Side-chain substitutions in a minibinder against a DUF5753 protein

The target was a DUF5753 domain-containing protein from Actinomycetota, possibly a single domain of it.

Target sequence: MIHGLLQTPGYLRALFADSGVETDEETLQLLIKLRQERQRAVTIRTPPLQLTTILGAGVLARQVGSEAVMREQIARLHELNQLGHVDIRVMPWNAGAHAAMHIGAFAILDFPDPDDPAVVYLESHTGARYLEKPDELTEYRKVYELIYRKTIPIEEYR

Starting binder sequence: DIVDKLFKIAKENDGLPEAILLVIIKLAKENNLDEDDIYDIYREVRRKLREAEDNDDDDDDEKAYNNILAAIYQYYDFYDIKSYQ

Backbone model:
Amino acid sequence: MIHGLLQTPGYLRALFADSGVETDEETLQLLIKLRQERQRAVTIRTPPLQLTTILGAGVLARQVGSEAVMREQIARLHELNQLGHVDIRVMPWNAGAHAAMHIGAFAILDFPDPDDPAVVYLESHTGARYLEKPDELTEYRKVYELIYRKTIPIEEYR
Amino acid sequence: DIVDKLFKIAKENDGLPEAILLVIIKLAKENNLDEDDIYDIYREVRRKLREAEDNDDDDDDEKAYNNILAAIYQYYDFYDIKSYQ
């Protein structure tokens, strides 16, 4: 799934339509507006949120909503990647084996307050988890560095 | 108080973060909460999760707190991010 900070309204609406949570249209519009307001952390806020994301090629190939929704979503990714604090990378099909193949999706979150330790966020078919142990954080930072080296910028991905 | 309300709702739901998120949005509107207030809630939920994990008291409590954090993560961004999808 594309990170929420990078999602277009069409992509976000399509995700909610498939989520299994029944929501009236008024509430859905509020959720979309909230997500759009939070995206200002990347586009307007000073200092801006620093975002690096590695997308498996399968994430871009998966048709969320419609072909038109995905085309608009991919165009938005190219636009956002022009920002100096946004780095959108693709793990291409031909990159072969990599360190994250056995782990699945994850994120490393760094907080501005130095008293708030970094966390690893895991989202899998078994649920979400927050990992705060220093050894776990060190291992996920290593994995991230290794897989990043195998990626290409989204501008280079067809 | 707000954390206690979220915890009760998280335990009563089927563990879908989207349902918890709708409650967070409604409570934030009702209580006029800003981004700093939501960050304080996030920090408090993290603290309670650490306590639940250290005590190994109840897997349902850990799951409830994790689901609250997942809901906040989807819509509130207090951090710099390096993600792999």
């Amino acid at each position: 799934m594309i990170h929420g900070l990078l999602q277009t309204p069409g992509y976000l609406r399509a995700l909610f339509a498939d989520s299994g949570v029944e929501t009236d249209e008024e509430t859905l519009q509020l959720l979309i507006k909230l997500r759009q307001e939070r995206q200002r952390a990347v586009t307007i806020r000073t200092p801006p949120l620093q975002l690096t994301t590695i997308l498996g090629a399968g994430v871009l190939a998966r048709q969320v909503g419609s072909e038109a929704v995905m085309r608009e979503q991919i165009a938005r990714l190219h636009e956002l990647n022009q920002l100096g604090h946004v780095d959108i990378r693709v793990m291409p099909w031909n990159a072969g084996a990599h360190a994250a193949m056995h782990i699945g999706a994850f994120a490393i979150l760094d907080f501005p307050d130095p008293d708030d330790p970094a966390v690893v966020y895991l989202e899998s078919h078994t649920g979400a988890r927050y990992l705060e142990k220093p050894d776990e954080l060190t291992e996920y930072r290593k994995v991230y560095e290794l897989i990043y080296r195998k990626t290409i910028p989204i501008e280079e991905y067809r | 108080d707000i954390v206690d309300k979220l915890f009760k709702i998280a335990k009563e739901n089927d563990g879908l973060p989207e349902a918890i998120l709708l409650v967070i949005i409604k409570l934030a509107k009702e209580n006029n909460l800003d981004e700093d207030d939501i960050y304080d809630i996030y920090r408090e939920v993290r603290r309670k999760l650490r306590e639940a994990e250290d005590n190994d008291d109840d897997d349902d409590d850990e799951k409830a707190y994790n689901n609250i954090l997942a809901a906040i993560y989807q819509y509130y961004d207090f951090y710099d991010i390096k993600s792999y999808q």

All structures and binding outcomes described here were predicted by computation, not measured.

The first mutant combined R43N, D77L, D80Y and I81M, and was predicted to weaken the interaction with the target. It could not be placed reliably, so its new contacts were unknown. In the starting binder, Arg43 had formed salt bridges with target Asp113 and Asp116, Asp77 had touched target Leu49, and Asp80 and Ile81 had belonged to a strand paired with the target's own strands. Any of these could have mattered, and the starting design remained the baseline.

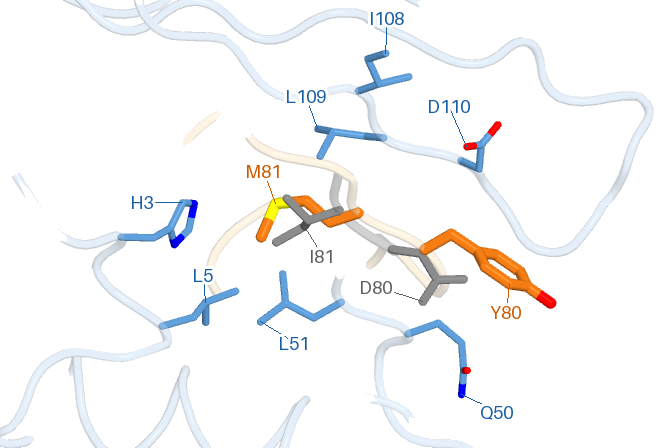
I81M and D80Y near target Gln50, Leu51, Leu109 and Asp110, with old side chains gray, new ones orange and target residues blue. Throughout, dashed lines are the polar contacts of just the one model drawn; a bond that most other predictions lack is treated as absent in the text.

Carrying Y39R and A70L, the binder was expected to bind like the baseline. In the third helix, Tyr39 had rested against target Phe111 and hydrogen-bonded to Asp116, whereas arginine made a salt bridge with that aspartate. In the fourth helix, Leu70 met target Tyr121 as alanine had. One polar contact may simply have stood in for another, and neither substitution was kept.

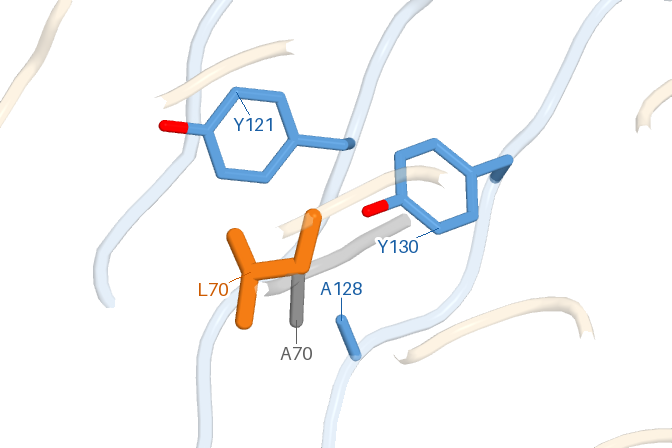
A70L beside target Tyr121, Ala128 and Tyr130.

With I25V, N66E, D77S and Y84F, the binder ranked above the baseline in predicted binding. Glu66, in the fourth helix, exchanged a hydrogen bond to the backbone of target Tyr130 for contact with Ala128 and a salt bridge with Arg129. Ser77 left target Leu49 and hydrogen-bonded to Arg38 and, through its backbone, Arg45. Val25 still touched target Leu34, and Phe84 kept the tyrosine's largely nonpolar surroundings, suggesting that the hydroxyl was dispensable. The new polar contacts may explain the gain, although none was tested alone. This mutant became the baseline.

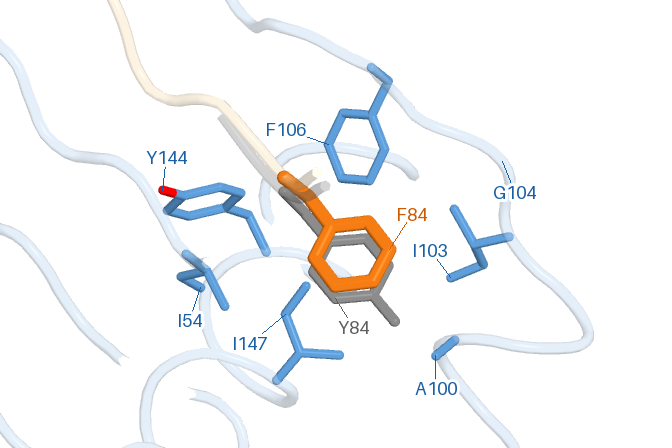
Y84F among target Ile54, Ala100, Gly104, Phe106 and Ile147.

The modelled grip of the D80S and F84L mutant was far looser than before. Both strand positions kept their backbone pairing, but Ser80 lost the aspartate's contacts with target Gln50, and Leu84 no longer reached target Gly104. Leucine probably filled this pocket less well than a flat ring, though either substitution could have been responsible. Added contacts from the binder's second helix did not compensate, and the pair was discarded.

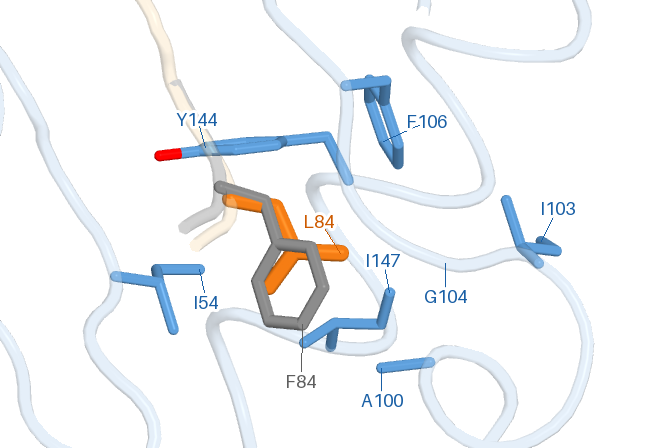
F84L among target Ile54, Ala100, Gly104, Phe106 and Ile147.

Against the baseline, Q74L and I81V were predicted to make a far better binder. Leu74, in the fourth helix, only grazed target Arg35 and Arg38, without the earlier backbone hydrogen bond to Arg38. Val81 preserved strand pairing with target Gln50 and Thr52, stayed against Leu109, and touched Leu51 instead of Leu49. Elsewhere, binder Glu66 gained a hydrogen bond to the target's Tyr130 backbone. Compact, beta-branched valine may have seated the strand better, but these modest shifts did not fully explain so large a gain. Both substitutions entered the baseline.

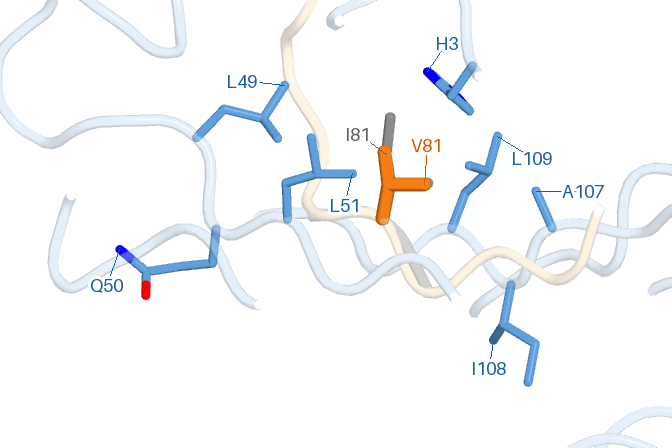
I81V near target His3, Leu49, Leu51 and Leu109.

The combination of L21I, V25E, L49E and F78A was judged strongly detrimental to predicted binding. In the second helix, Ile21 and Glu25 all but withdrew from target Leu34, a nonpolar partner ill suited to a carboxylate. Binder Glu49 made no lasting contact, while Ala78 touched target Leu109 and Phe111 but had no ring to offer them. Binder Glu66 also lost its salt bridge with target Arg129. Reduced hydrophobic packing was a plausible cause, and the baseline stood.

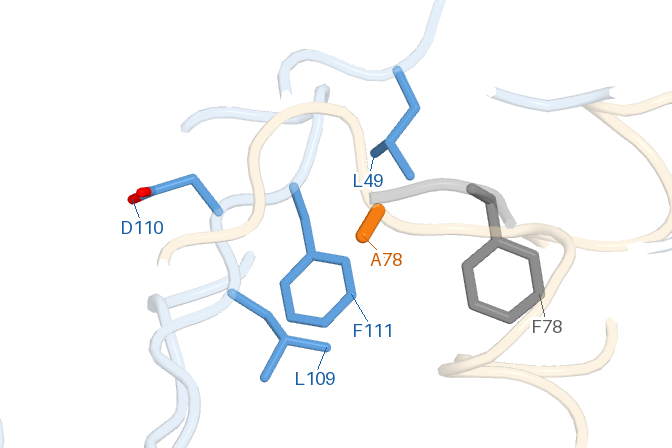
F78A near target Leu109 and Phe111.

Together, R43K, L74Y, S77M and Q85H were predicted to weaken the interaction greatly. Although still positive, Lys43 did not reproduce the salt bridges with target Asp113 and Asp116. Tyr74 remained peripheral, Met77 added contacts with target Leu5 and Arg38, and His85 at the strand's end reached target Met1 and His3. These additions may have been outweighed by the loss of arginine, whose broad guanidinium group can span neighboring carboxylates. The mutant was set aside.

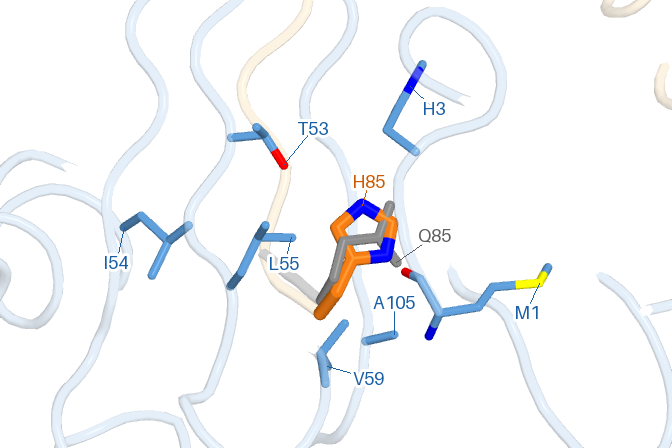
Q85H near target Met1, His3 and Leu55.

Carrying E35D, E53R, K63N and Y76S, the binder was expected to bind better than the baseline. In the third helix, Asp35 formed a salt bridge with target Arg38, where glutamate had only brushed Arg45. Arg53 turned a marginal approach to target Tyr130 into a hydrogen bond with its backbone. Asn63 and Ser76, like their predecessors, had little contact with the target. The new polar links offered the likeliest explanation, and all four substitutions were carried forward.

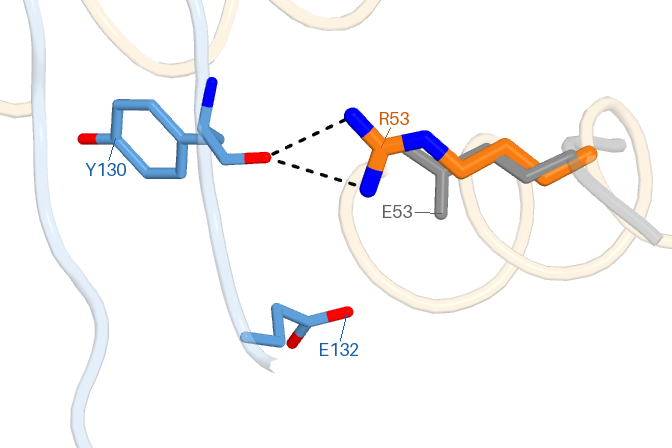
E53R near target Tyr130 and Glu132.

With L22I, Y75R, Y79H and V81K, the binder fell far below the baseline in predicted binding. Ile22 lost target Phe16, and His79 lost target Leu5. Tyr75 had hydrogen-bonded to target Arg38, but arginine brought a like charge close to it. Lys81 gained a hydrogen bond to target His3 while placing a charged side chain beside Leu51 and Leu109. Repulsion and poorer nonpolar packing could both have contributed, and nothing was retained.

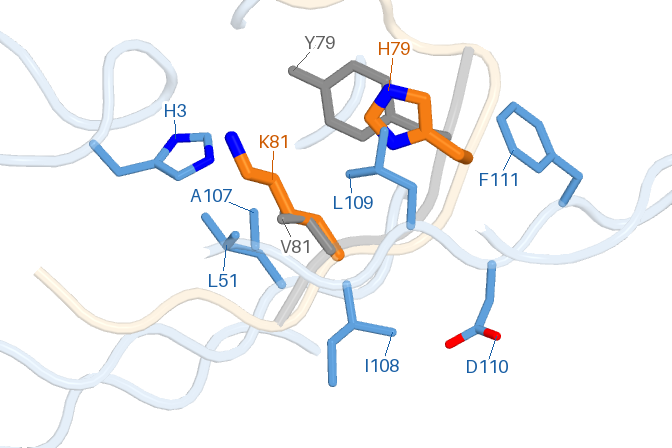
V81K and Y79H near target His3, Leu51, Leu109 and Phe111.

The L49M and Y79R mutant had a much looser computed grip than the baseline. Met49, in the third helix, made fuller contact with target Tyr130 than leucine had. At the start of the strand, however, Tyr79 had lain against target Leu5, Leu109 and Phe111, and arginine kept only Phe111. As with histidine, the result suggested that this greasy patch preferred tyrosine's large ring. The baseline was unchanged.

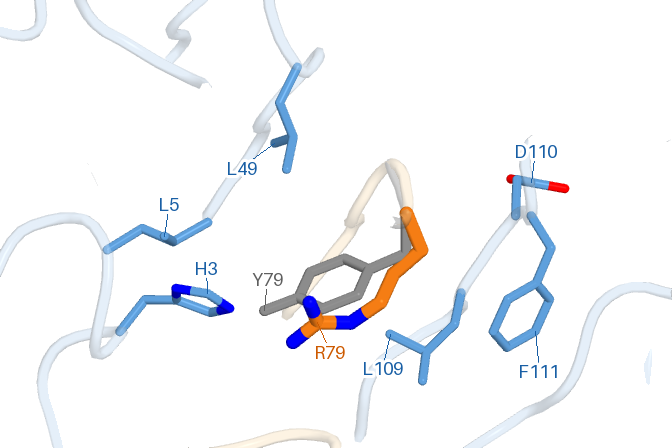
Y79R near target Leu5, Leu109 and Phe111.

Y42F and Q85N were predicted to leave binding essentially unchanged. Phe42, in the third helix, gave up a hydrogen bond to target Tyr130 but still lay against that residue and Phe111. The shorter Asn85 lost target Leu55 while keeping its contacts with Met1 and its backbone bonds to Ile54 and Gly56. The ring at one position and the backbone at the other seemed to suffice. Neither substitution was adopted.

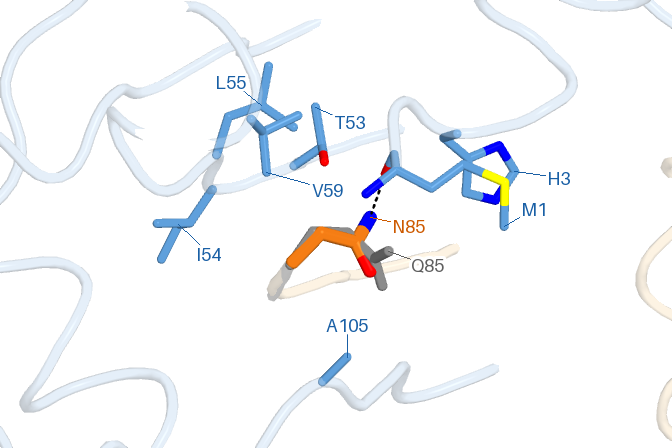
Q85N near target Met1, Ile54 and Leu55.

The pairing of A28T and I38L was rated inconsequential for predicted binding. Neither original residue had consistently touched the target. Thr28, in the second helix, now reached target Leu34 as binder Val25 lost it, and Leu38 merely skimmed target Arg38. Contact appeared to have been redistributed with little net benefit, so the baseline stayed.

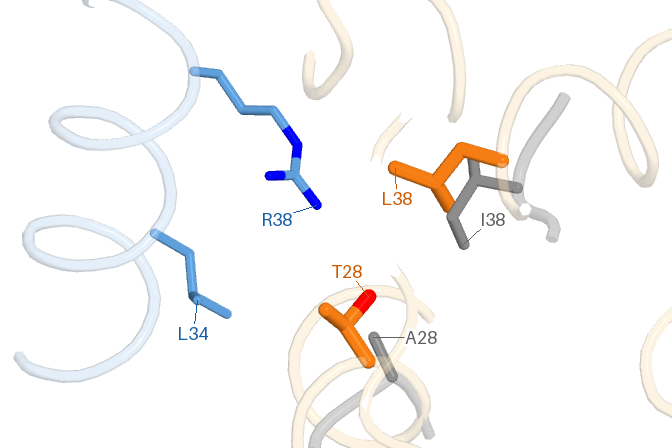
A28T and I38L near target Leu34 and Arg38.

The substitutions V25M, F78W, D80N and K82I were predicted to weaken the interaction. Met25 lost target Leu31, while Trp78 kept target Phe111 and Asn80 reproduced the aspartate's contacts. Ile82 added packing against target Thr52 and Ile108. Elsewhere, binder Leu22 left target Phe16, and binder Asp35 lost its salt bridge with target Arg38. These indirect losses may have mattered, but the contacts identified no clear cause. The mutant was dropped.

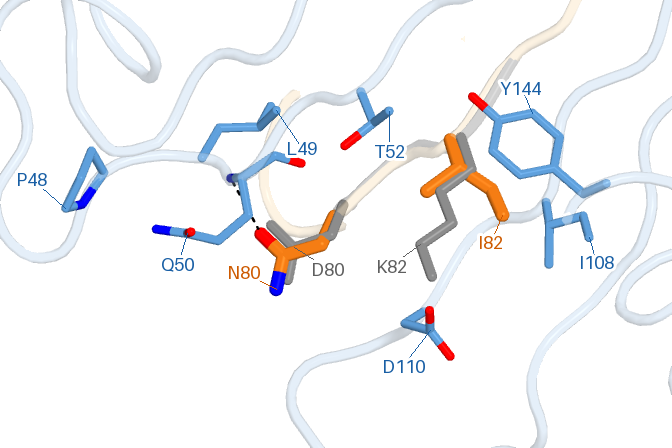
D80N and K82I near target Gln50, Thr52, Ile108, Asp110 and Tyr144.

Carrying A19Y, K26L, D80Y and F84N, the binder was expected to bind far worse than the baseline. Tyr19 and Leu26 did not engage the target, although Lys26 had touched its Thr27. Tyr80 lost the hydrogen bond to the target's Gln50 backbone. Asn84 hydrogen-bonded to the backbone of target Gly104 and Phe106 but abandoned Ile54, His98, Ala100 and Ile147. A small amide was probably a poor replacement for a ring in this pocket, and the baseline was retained.

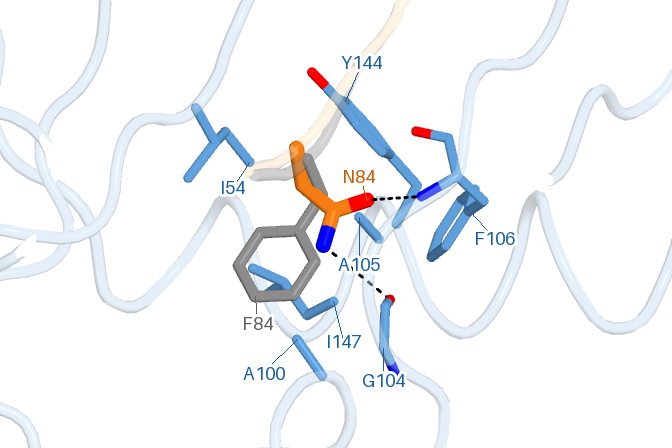
F84N among target Ile54, Ala100, Gly104, Phe106 and Ile147.

With L22Y, V25M, S77W and Q85F, the binder was predicted to rank far below the baseline. Tyr22 traded target Phe16 for Leu31, which Met25 again lost. Trp77 spread across target His3, Leu5 and Leu49, while binder Tyr79 lost Leu5. Phe85 touched target His3 but lacked the hydrogen bond to Met1. The bulkier side chains may have displaced better-fitting contacts, and none was kept.

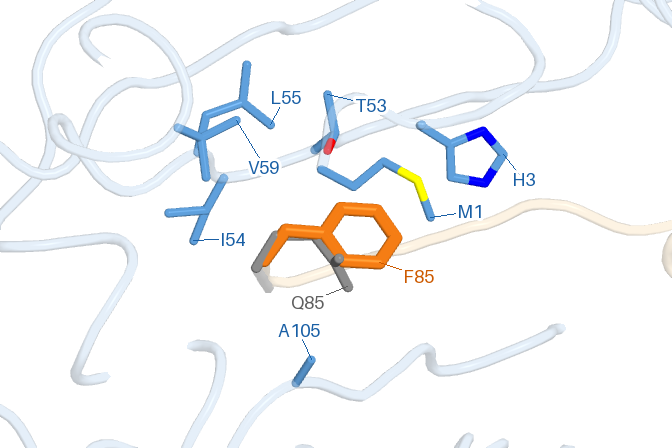
Q85F near target Met1, His3 and Leu55.

The modelled grip of the D34S and Q85N mutant was about as tight as before. Binder position 34, in a loop, made no persistent contact with either side chain. Asn85 again lost target Leu55 while keeping its hydrogen bonds. The salt bridge from binder Glu66 to target Arg129 also disappeared, suggesting that it was not essential. The baseline did not change.

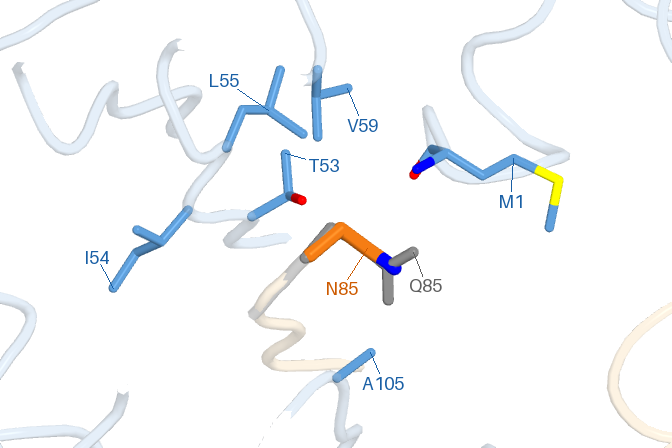
Q85N beside target Met1, Ile54 and Leu55.

Against the baseline, R50P and F78L were predicted to give a far poorer binder. Pro50 removed a salt bridge with target Glu132 and, lacking a backbone amide hydrogen, may have distorted the third helix. In the loop before the strand, Leu78 only glanced off target Phe111, where phenylalanine had made firm contact. Either change could account for the decline, and both were rejected.

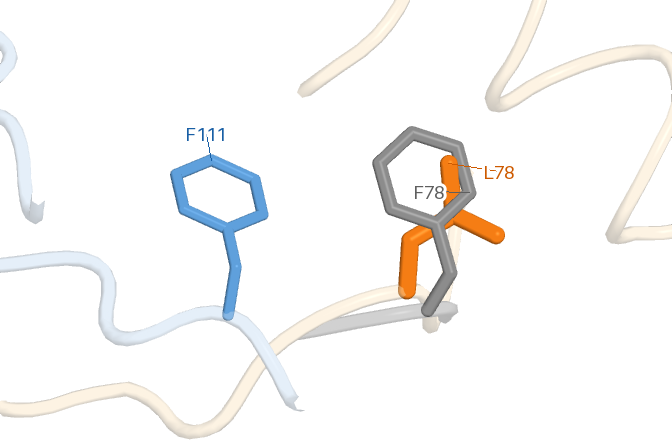
F78L beside target Phe111.

The set of R43N, R50F, Y73H and D80N was assessed as highly detrimental to predicted binding. Asn43 lost target Asp113 and Asp116, and Phe50 touched target Glu132 without being able to pair with its charge. His73, in the fourth helix, kept target Leu109 but lost Tyr121 and the hydrogen bond to His3. Asn80 preserved the aspartate's contacts. Removing arginines from an acidic surface probably contributed, and the baseline was kept.

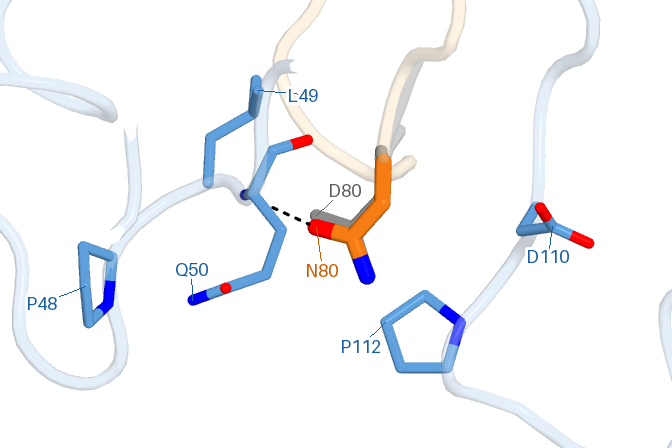
D80N near target Gln50 and Asp110.

The best design overall was therefore the eighth mutant, predicted to bind far better than the start and with a confidently modelled interface. It carried I25V, E35D, E53R, K63N, N66E, Q74L, Y76S, D77S, I81V and Y84F.

Final binder sequence: DIVDKLFKIAKENDGLPEAILLVIVKLAKENNLDDDDIYDIYREVRRKLREARDNDDDDDDENAYENILAAIYLYSSFYDVKSFQ

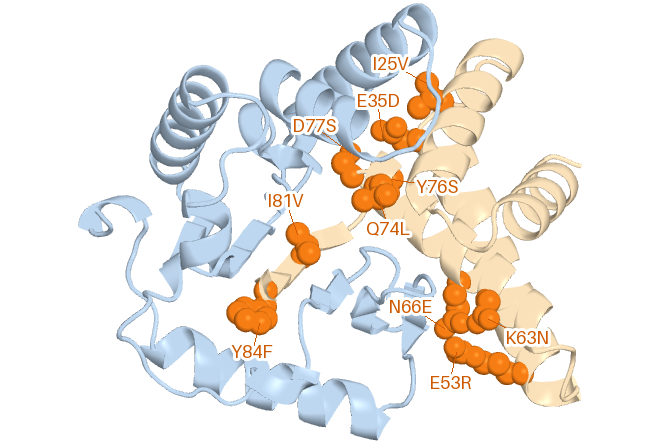
The final complex, with the target pale blue, the binder pale orange and side chains that differ from the start as orange spheres.

Because substitutions always came in groups, the preferences of individual positions were inferences. The predictions favored a binder strand, residues 79 to 85, paired with the target's Gln50 to Gly56 segment on one side and Phe106 to Asp110 on the other. Along it they favored tyrosine at 79, aspartate at 80, compact valine at 81 and an aromatic ring at 84, with either amide side chain at 85. Binder Tyr73, Phe78 and a ring at 42 covered target Leu109, Phe111, Tyr121 and Tyr130, while Leu21, Leu22 and Val25 suited the nonpolar face around target Phe16, Leu31 and Leu34.

Around this core, the predictions favored complementary charges: binder arginines at 43, 46 and 50 facing target Asp113, Asp116 and Glu132, Arg53 reaching the target's Tyr130 backbone, and acidic residues at 35 and 66 facing target Arg38 and Arg129. They disfavored mutants that replaced Arg43 or Arg50, put charge into the nonpolar patches or a positive residue beside target Arg38, removed the rings at 78 or 84, or added bulk at 77.